The target was a 4'-phosphopantetheinyl transferase domain-containing protein from Siphonobacter: MKELPRVWPLLNRAELRPKGEDFLLKIRNLSGSFPKTSNLKCPTAFDESIFLSKFKQNRMPLVWMRPFDGQGQVALWEITEELEELQHLFRGSPADIATFQEINHPQKQREFLASRILIQTLVESVGETYHGIRKDIYDKPFLHNTNSHFSLSHSLRFAAVIWHPVERVGIDIEPISEKLAVVSHKYLSETEQEHAQKNLRKLGIYWTGKEALYKLYGEKKLSFKGNILIEPFSEESLHITGWIRTETESKSYQLEVIAVEDCILTVVAE

The starting binder was a nanobody, numbered here sequentially along its chain: EVQLVESGGGLVQAGGSLRLSCVASGIKYGLKSMAWYRQPPGNERDWVATIFGPIIKYADSVKGRFTVSRDNAKNTLYLQMNSLEPEDTATYYCWDNSREIWGQGTLVTVSS

This is the structural model for those sequences.
Amino acid sequence: MKELPRVWPLLNRAELRPKGEDFLLKIRNLSGSFPKTSNLKCPTAFDESIFLSKFKQNRMPLVWMRPFDGQGQVALWEITEELEELQHLFRGSPADIATFQEINHPQKQREFLASRILIQTLVESVGETYHGIRKDIYDKPFLHNTNSHFSLSHSLRFAAVIWHPVERVGIDIEPISEKLAVVSHKYLSETEQEHAQKNLRKLGIYWTGKEALYKLYGEKKLSFKGNILIEPFSEESLHITGWIRTETESKSYQLEVIAVEDCILTVVAE
Amino acid sequence: EVQLVESGGGLVQAGGSLRLSCVASGIKYGLKSMAWYRQPPGNERDWVATIFGPIIKYADSVKGRFTVSRDNAKNTLYLQMNSLEPEDTATYYCWDNSREIWGQGTLVTVSS
């Protein structure tokens, strides 16, 4: 259903504004049921063309880039292109090309190419040269030949990237799914499990928040259950507080939570 | 410091074509992430198309009829509009995503 328009309760009436923030309005996952206005069935005199136009005019684009944390940037891309088109768009570094040639699954090839096109585009849009990605001994990716920081995440449908010239960053995007409930005891403390109570949206926020913090930190040996903790929040929270607690430090972070259709996108900077 | 100036609007009969231009001044890094929006009379702005590096996306209502292109040497974003319909009547705006800057708009009127 990624090609079909959606009706959003927050988009009814004059929700969209001509200002820049209106274009960058967060894509909100309307938890639970949507209004049933898209299925109105009027027996006579109903102009379906006018009705559909009225409900479709507020659809947010699923490809965007916006400022983040001062000098940083975050971008999202809904991957609708077929593999052949992505290969045509791809310019990549020699290392990217070599890595791509090792990938055999077509869907994984699509995700890889989309993520590399996206990060290269973002880096160039801020005036830097893209020299490819390398990984350190912890398998954390770094941009080659720069001191800037980035993080990327992708799912079946989306690629997402965050960049910052000076601050460490983290990003994660994940579909809301029952899989997160099945293993919640492995990534949530007892208190966090009690707060979440198998609510799939809360679990998505917990998981993406902990993943984003883990990526920001960059070293292995952090336990999601013991070292990365999220303060209680509501399903509607757009900002949450997380903690990284180790033997040597305890530091809090403000995370931004963005609904992207049936996915949660969570971003953080130091 | 960055300014966007649209041009190319005007009156055209249904079925006709127009090419809009958006010239950017003060740009240091080229036109990497840009979009076109339109505002029909008495309505809110609607997204038309986005270009982000090699990535190009179109709203369903214009797909197949409109084409976005870019000339970085001239700092110019284009919107080629074909098979115009009266519903395409609007003020068209270009938008720089990374800088969050609007142009002043150019009016397109499609007569039946």

The site spanned target strands carrying Val63, Met65 and Trp77, helices carrying Ile117, Leu118, Thr121, Glu124 and Ser125, and neighbouring loops. The binder's CDR2 covered the hydrophobic middle and reached target Glu81, CDR1 lay against target Glu124 to Gly127, and CDR3 met target Met65 and Pro67. All structures and binding effects described here were computed, and none was measured.

The first variant carried F52Y, in CDR2. Binder Phe52 had rested against target Val63, Met65, Ala75, Leu118 and Thr121. With this replacement, the target was predicted to find the binder a far looser partner, and the starting design remained the running best. No reliable bound structure emerged. Tyrosine adds only a hydroxyl, which probably found neither room nor a hydrogen-bond partner in this largely nonpolar pocket.

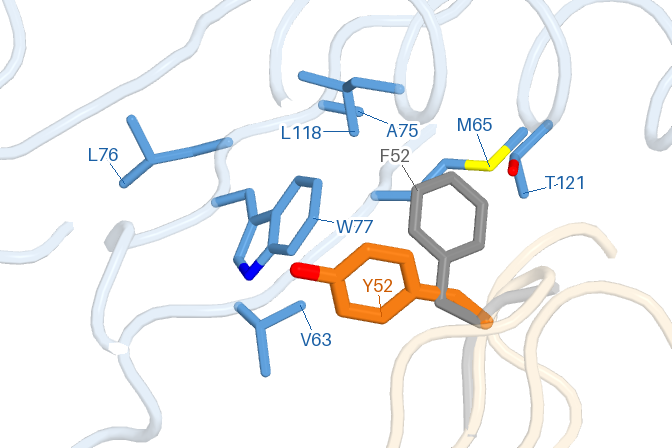
F52Y overlaid on the earlier pose, with the old side chain gray, the new one orange, and target residues including Val63, Met65 and Leu118 blue. Dashes in these pictures mark polar contacts in a single prediction; only those that persist from model to model count as bonds in the text.

The next variant combined Y29H in CDR1 with N97D and R99N in CDR3. Binder Tyr29 had contacted target Val126 and Gly127, Asn97 had grazed target Met65 and Pro67, and Arg99 had no lasting partner. Predicted binding improved, making this the running best. In a shifted pose, His29 also reached target Ser125 and Asp97 settled against Met65, while Asn99 stayed free and binder Ser98 eased away from Met65. Closer fits at 29 and 97 may have helped, but the credit could not be divided.

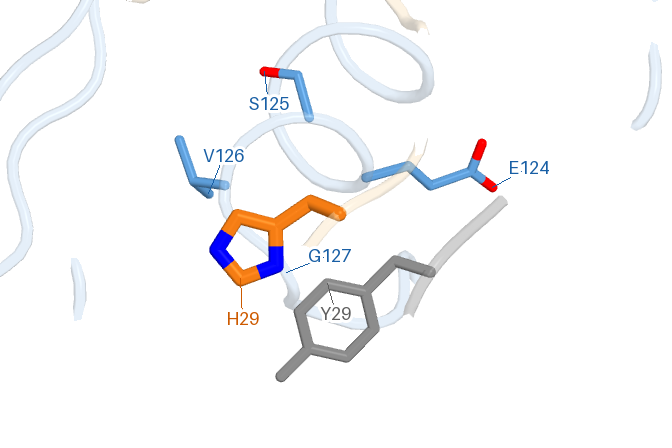
Y29H beside target Glu124, Ser125, Val126 and Gly127.

G53V and I55V in CDR2 came with S98A in CDR3. Binder Gly53 had brushed target Thr121, Ile55 had leaned on target Trp77, and Ser98 had skimmed target Met65, Pro67 and Gln73. These replacements were expected to render the binder far less potent than the running best. The complex could not be modelled with confidence. Valine may have strained a turn that needed glycine's flexibility, or the shorter side chain at 55 may have loosened its hold on Trp77.

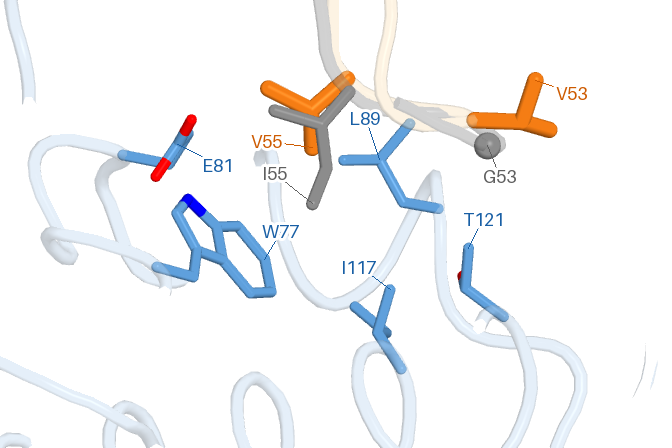
I55V and G53V overlaid on the earlier pose, near target Trp77, Ile117 and Thr121.

S33Q in CDR1 was paired with E100K in CDR3. Binder Ser33 had touched target Met65, and Glu100 target Pro67. Computed binding went down, and the pair was dropped. Gln33 still met Met65, but Lys100 had no stable contact. The binder moved, its Lys32 gaining a hydrogen bond to the target Ser125 backbone while its His29 lost Ser125 through Gly127. A positive charge near target Arg66, or extra bulk at 33, could have been responsible.

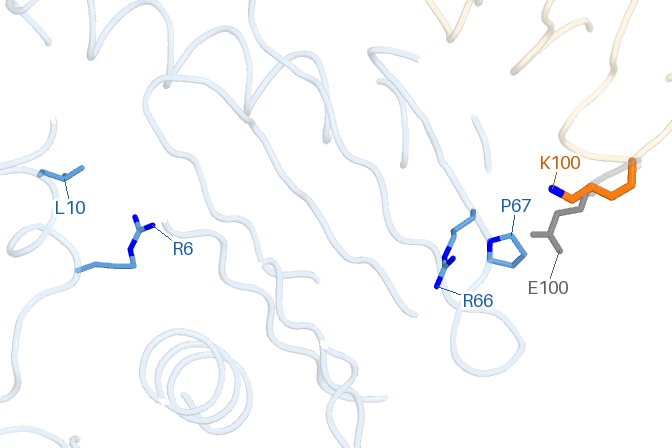
E100K with target Arg6, Leu10, Arg66 and Pro67.

Another variant joined K32I in CDR1 to K57Y in CDR2. Binder Lys32 had contacted target Ser125 and formed a salt bridge with Glu124. Binder Lys57 had touched target Pro61 and Val63, hydrogen-bonded to Thr80 and the Glu78 backbone, and formed a salt bridge with Glu81. The target was predicted to hold this variant more tightly, and it became the running best. Ile32 kept both neighbours, while Tyr57 lay against Pro61, Val63 and Glu81 and hydrogen-bonded to Trp77 and Glu81. Binder Trp47 gained target Arg59, and binder Thr50 drew back from Val63. Exposed salt bridges often contribute little, so added nonpolar surface plausibly outweighed their loss, though neither replacement was tested alone.

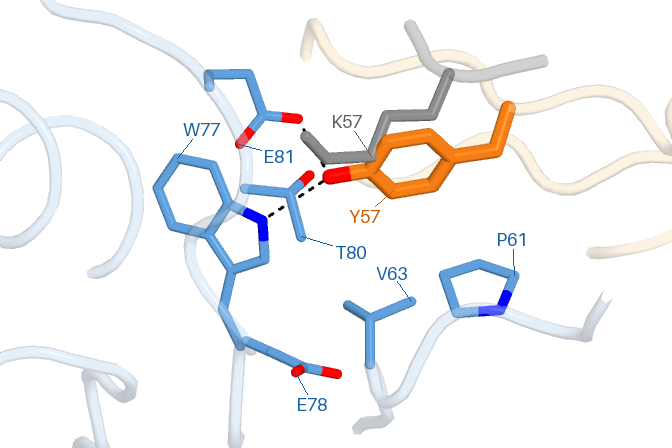
K57Y among target Pro61, Val63, Trp77, Glu78, Thr80 and Glu81.

I56K altered a CDR2 residue with no persistent target contact. Against the running best, the prediction came out about equivalent, and the replacement was not kept. Lys56 also made no lasting contact, which probably explained the tolerance. Binder Trp47 slipped off target Arg59 and Pro61 without evident cost.

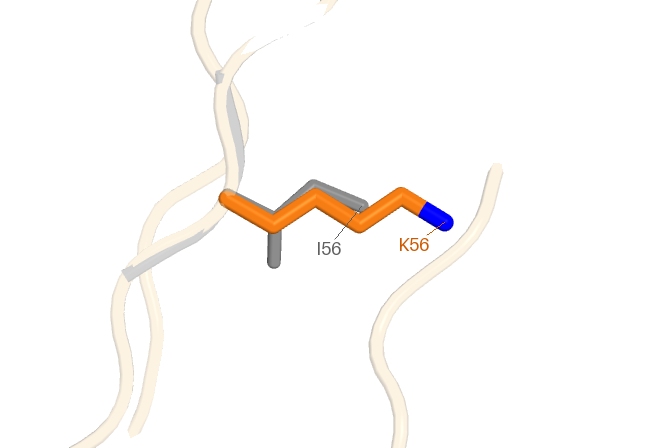
I56K with the old binder overlaid on the new pose and no target residue close enough to draw.

H29Y restored the original CDR1 residue where binder His29 had been touching target Val126 and Gly127. It left the binder about equally potent in the model, so histidine stayed. Tyr29 covered the same residues plus Ser125. Either ring seemed adequate, suggesting that the earlier gain owed more to the CDR3 replacements.

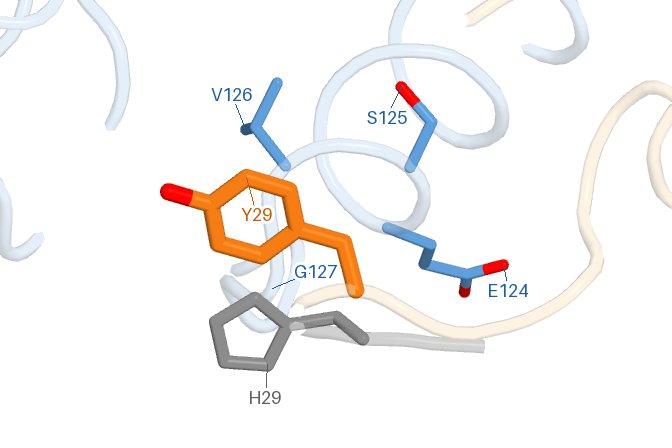
H29Y beside target Glu124 through Gly127.

E100Q removed the charge from binder Glu100, which had rested on target Pro67. Predicted binding stayed roughly put, as did the running best. Gln100 contacted target Arg66 and Pro67 and hydrogen-bonded to the Met65 backbone, and binder His29 bonded to the target Ser125 backbone. The negative charge appeared dispensable, and the new hydrogen bonds may merely have replaced bonds to water.

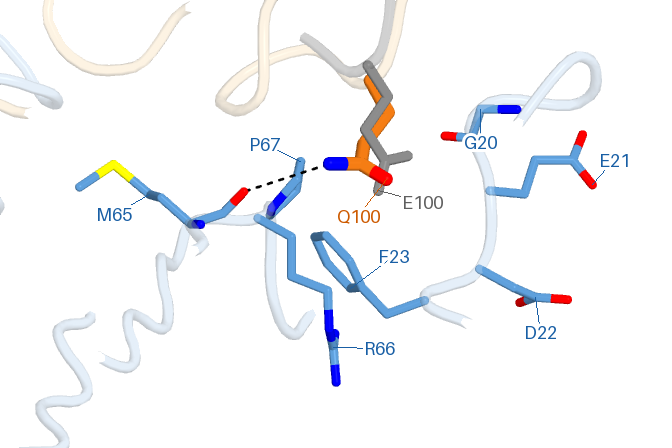
E100Q near target Met65, Arg66 and Pro67.

I32F in CDR1 was combined with T50G in CDR2. Binder Ile32 had lain against target Glu124 and Ser125, while Thr50 had only grazed target Val63. The target was predicted to find this a far looser partner, and it was set aside. Phe32 kept the same neighbours, and Gly50 had none. Binder Phe52 exchanged target Thr121 for Trp77, binder Ile55 gained target Leu89, and binder Trp47 lost target Arg59. The larger ring may have displaced the binder, or glycine may have destabilised the strand supporting CDR2.

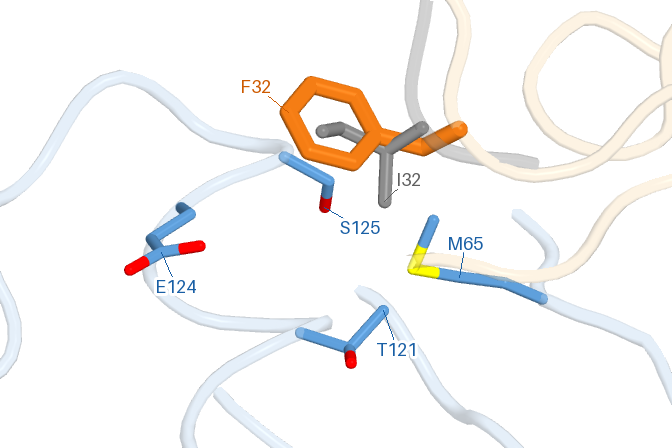
I32F with target Met65, Thr121, Glu124 and Ser125.

S33N in CDR1 came with P54R in CDR2. Binder Ser33 had lightly touched target Met65, and Pro54 had sat on target Ile117. The computed result was about level with the running best, which was retained. Asn33 skimmed target Val63 through Met65. Arg54 formed a salt bridge with target Glu124 but also pressed against the like-charged Arg91. Binder Asp97 and Glu100 engaged target Arg66, while binder Ile32, Trp47 and Tyr57 each lost some contact. Gains and losses probably cancelled.

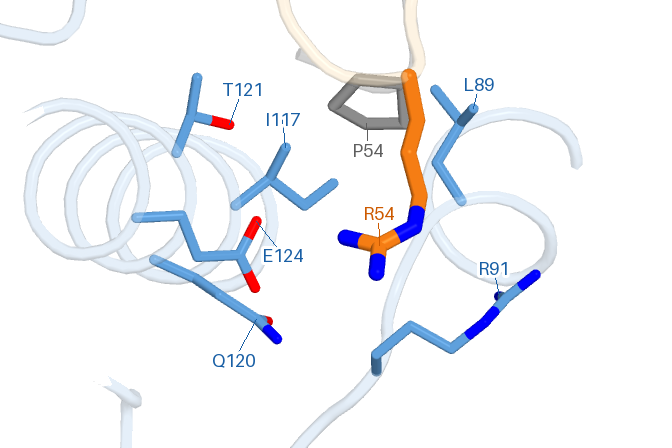
P54R among target Arg91, Ile117 and Glu124.

T50L in CDR2 accompanied D97T and S98D in CDR3. Binder Thr50 had brushed target Val63, Asp97 had contacted target Met65, and Ser98 had skimmed target Met65, Pro67, Gln73 and Ser125. This set was expected to make the binder less potent, and it was discarded. Leu50 reached Val63, but binder Tyr57 lost it, and binder Ile32 left target Glu124. Thr97 had no steady partner, and Asp98 only grazed Met65. Leucine may simply have taken over an existing contact while the hold of CDR3 weakened.

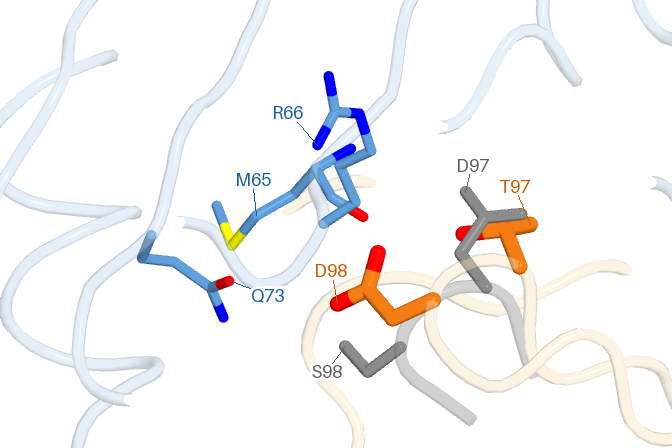
D97T and S98D near target Met65, Arg66 and Gln73, with the old binder overlaid on the new pose.

H29F was paired with D97I. Binder His29 had touched target Val126 and Gly127, and Asp97 target Met65. Modelled binding held about steady, and neither replacement was adopted. Phe29 covered target Ser125 through Gly127, again suggesting that different rings would serve, while Ile97 made only slight contact with Met65. Binder Thr50 gained target Met60, perhaps offsetting contacts lost by binder Ile32 and Trp47.

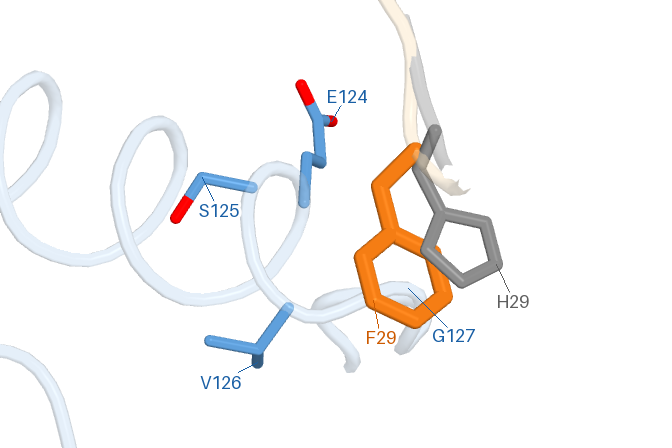
H29F beside target Glu124 through Gly127, with the old binder overlaid on the new pose.

S98R replaced the CDR3 serine that had only skimmed target Met65, Pro67, Gln73 and Ser125. The target was predicted to find the binder a tighter partner, and this became the running best. Arg98 lay along Met65 and hydrogen-bonded to the Ser125 backbone. Binder Ile32 moved from target Glu124 to Met65, and binder Phe52 lost target Thr121. Arginine's long stem and hydrogen-donating tip probably let it span strand and helix, a reach that serine, alanine and aspartate lack.

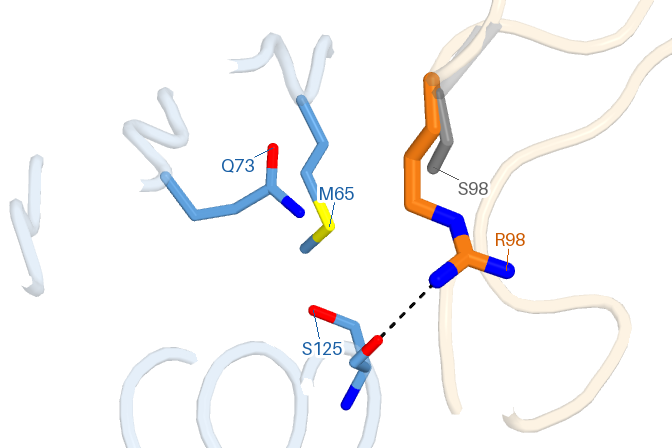
S98R with target Met65, Gln73 and Ser125, the old binder overlaid on the new pose.

I55A and A59D in CDR2 were combined with D97E. Binder Ile55 had leaned on target Trp77, and Ala59 had no lasting partner. Binder Asp97 by now touched target Trp64, hydrogen-bonded to the Met65 backbone and formed a salt bridge with Arg66. Computed binding was far worse than for the running best, which stood. No trustworthy pose was found, so the cause remained uncertain. Shortening Ile55 again may have uncovered Trp77, and glutamate may have been too long for aspartate's bonds.

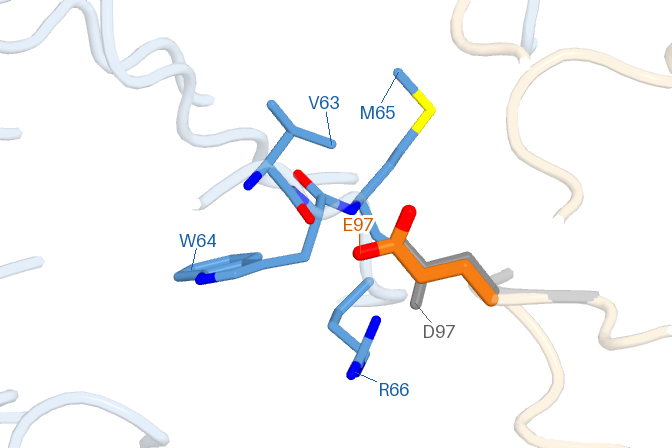
D97E overlaid on the earlier pose, near target Trp64, Met65 and Arg66.

H29S and S33F in CDR1 came with D97L. Binder His29 had covered target Ser125 through Gly127, Ser33 had grazed target Met65, and Asp97 had engaged target Trp64 through Arg66. These replacements were predicted to render the binder far less potent, and they were not kept. Ser29 only brushed Ser125, and Leu97 met target Trp8 instead of its former partners. Phe33 contacted target Met65, Thr121 and Ser125. Binder Ile32 and Arg98 both lost Met65, although Arg98 bonded to Ser125 and binder Pro54 gained Thr121. Crowding at 33, the missing ring and the missing carboxylate could each have contributed.

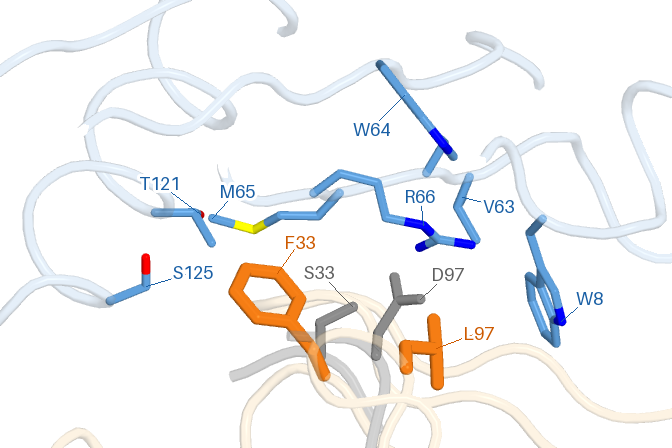
D97L and S33F with target Trp8, Met65, Arg66, Thr121 and Ser125.

The best design overall carried Y29H, K32I, K57Y, N97D, S98R and R99N. It had a confidently modelled interface and was predicted to bind far better than the start: EVQLVESGGGLVQAGGSLRLSCVASGIKHGLISMAWYRQPPGNERDWVATIFGPIIYYADSVKGRFTVSRDNAKNTLYLQMNSLEPEDTATYYCWDDRNEIWGQGTLVTVSS

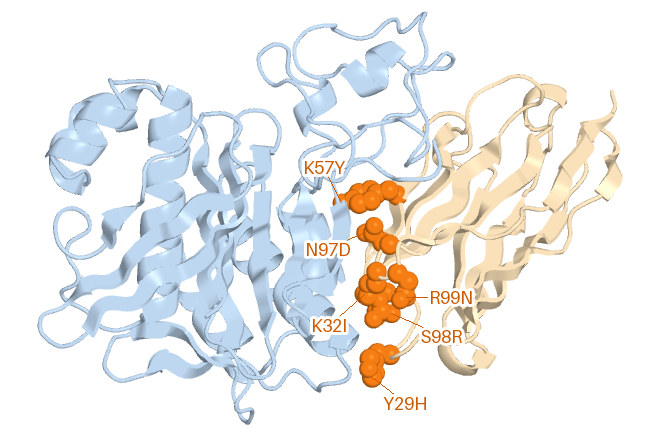
The whole final complex, with the target pale blue, the binder pale orange and side chains that differ from the start as orange spheres.

The predictions favored a hydrophobic centre, with binder Phe52 against target Val63, Met65 and Leu118, and binder Ile55 against target Trp77. Around it they favored a ring at binder position 29 over target Ser125 through Gly127, and the pairing of binder Ile32, by target Met65, with binder Tyr57, bonded to target Trp77 and Glu81. In CDR3, the clearest gain came from the long, hydrogen-donating Arg98 linking target Met65 and Ser125. Binder Asp97 and Glu100 complemented target Arg66, although neutral replacements at each had been tolerated before Arg98 arrived.

The clearest thing to avoid was a hydroxyl on the binder's Phe52 ring. Less certainly, since they came only in combinations, the predictions disfavored shortening binder Ile55, replacing Gly53 or Thr50, adding bulk at 32 or 33, removing the ring at 29, and placing lysine at 100.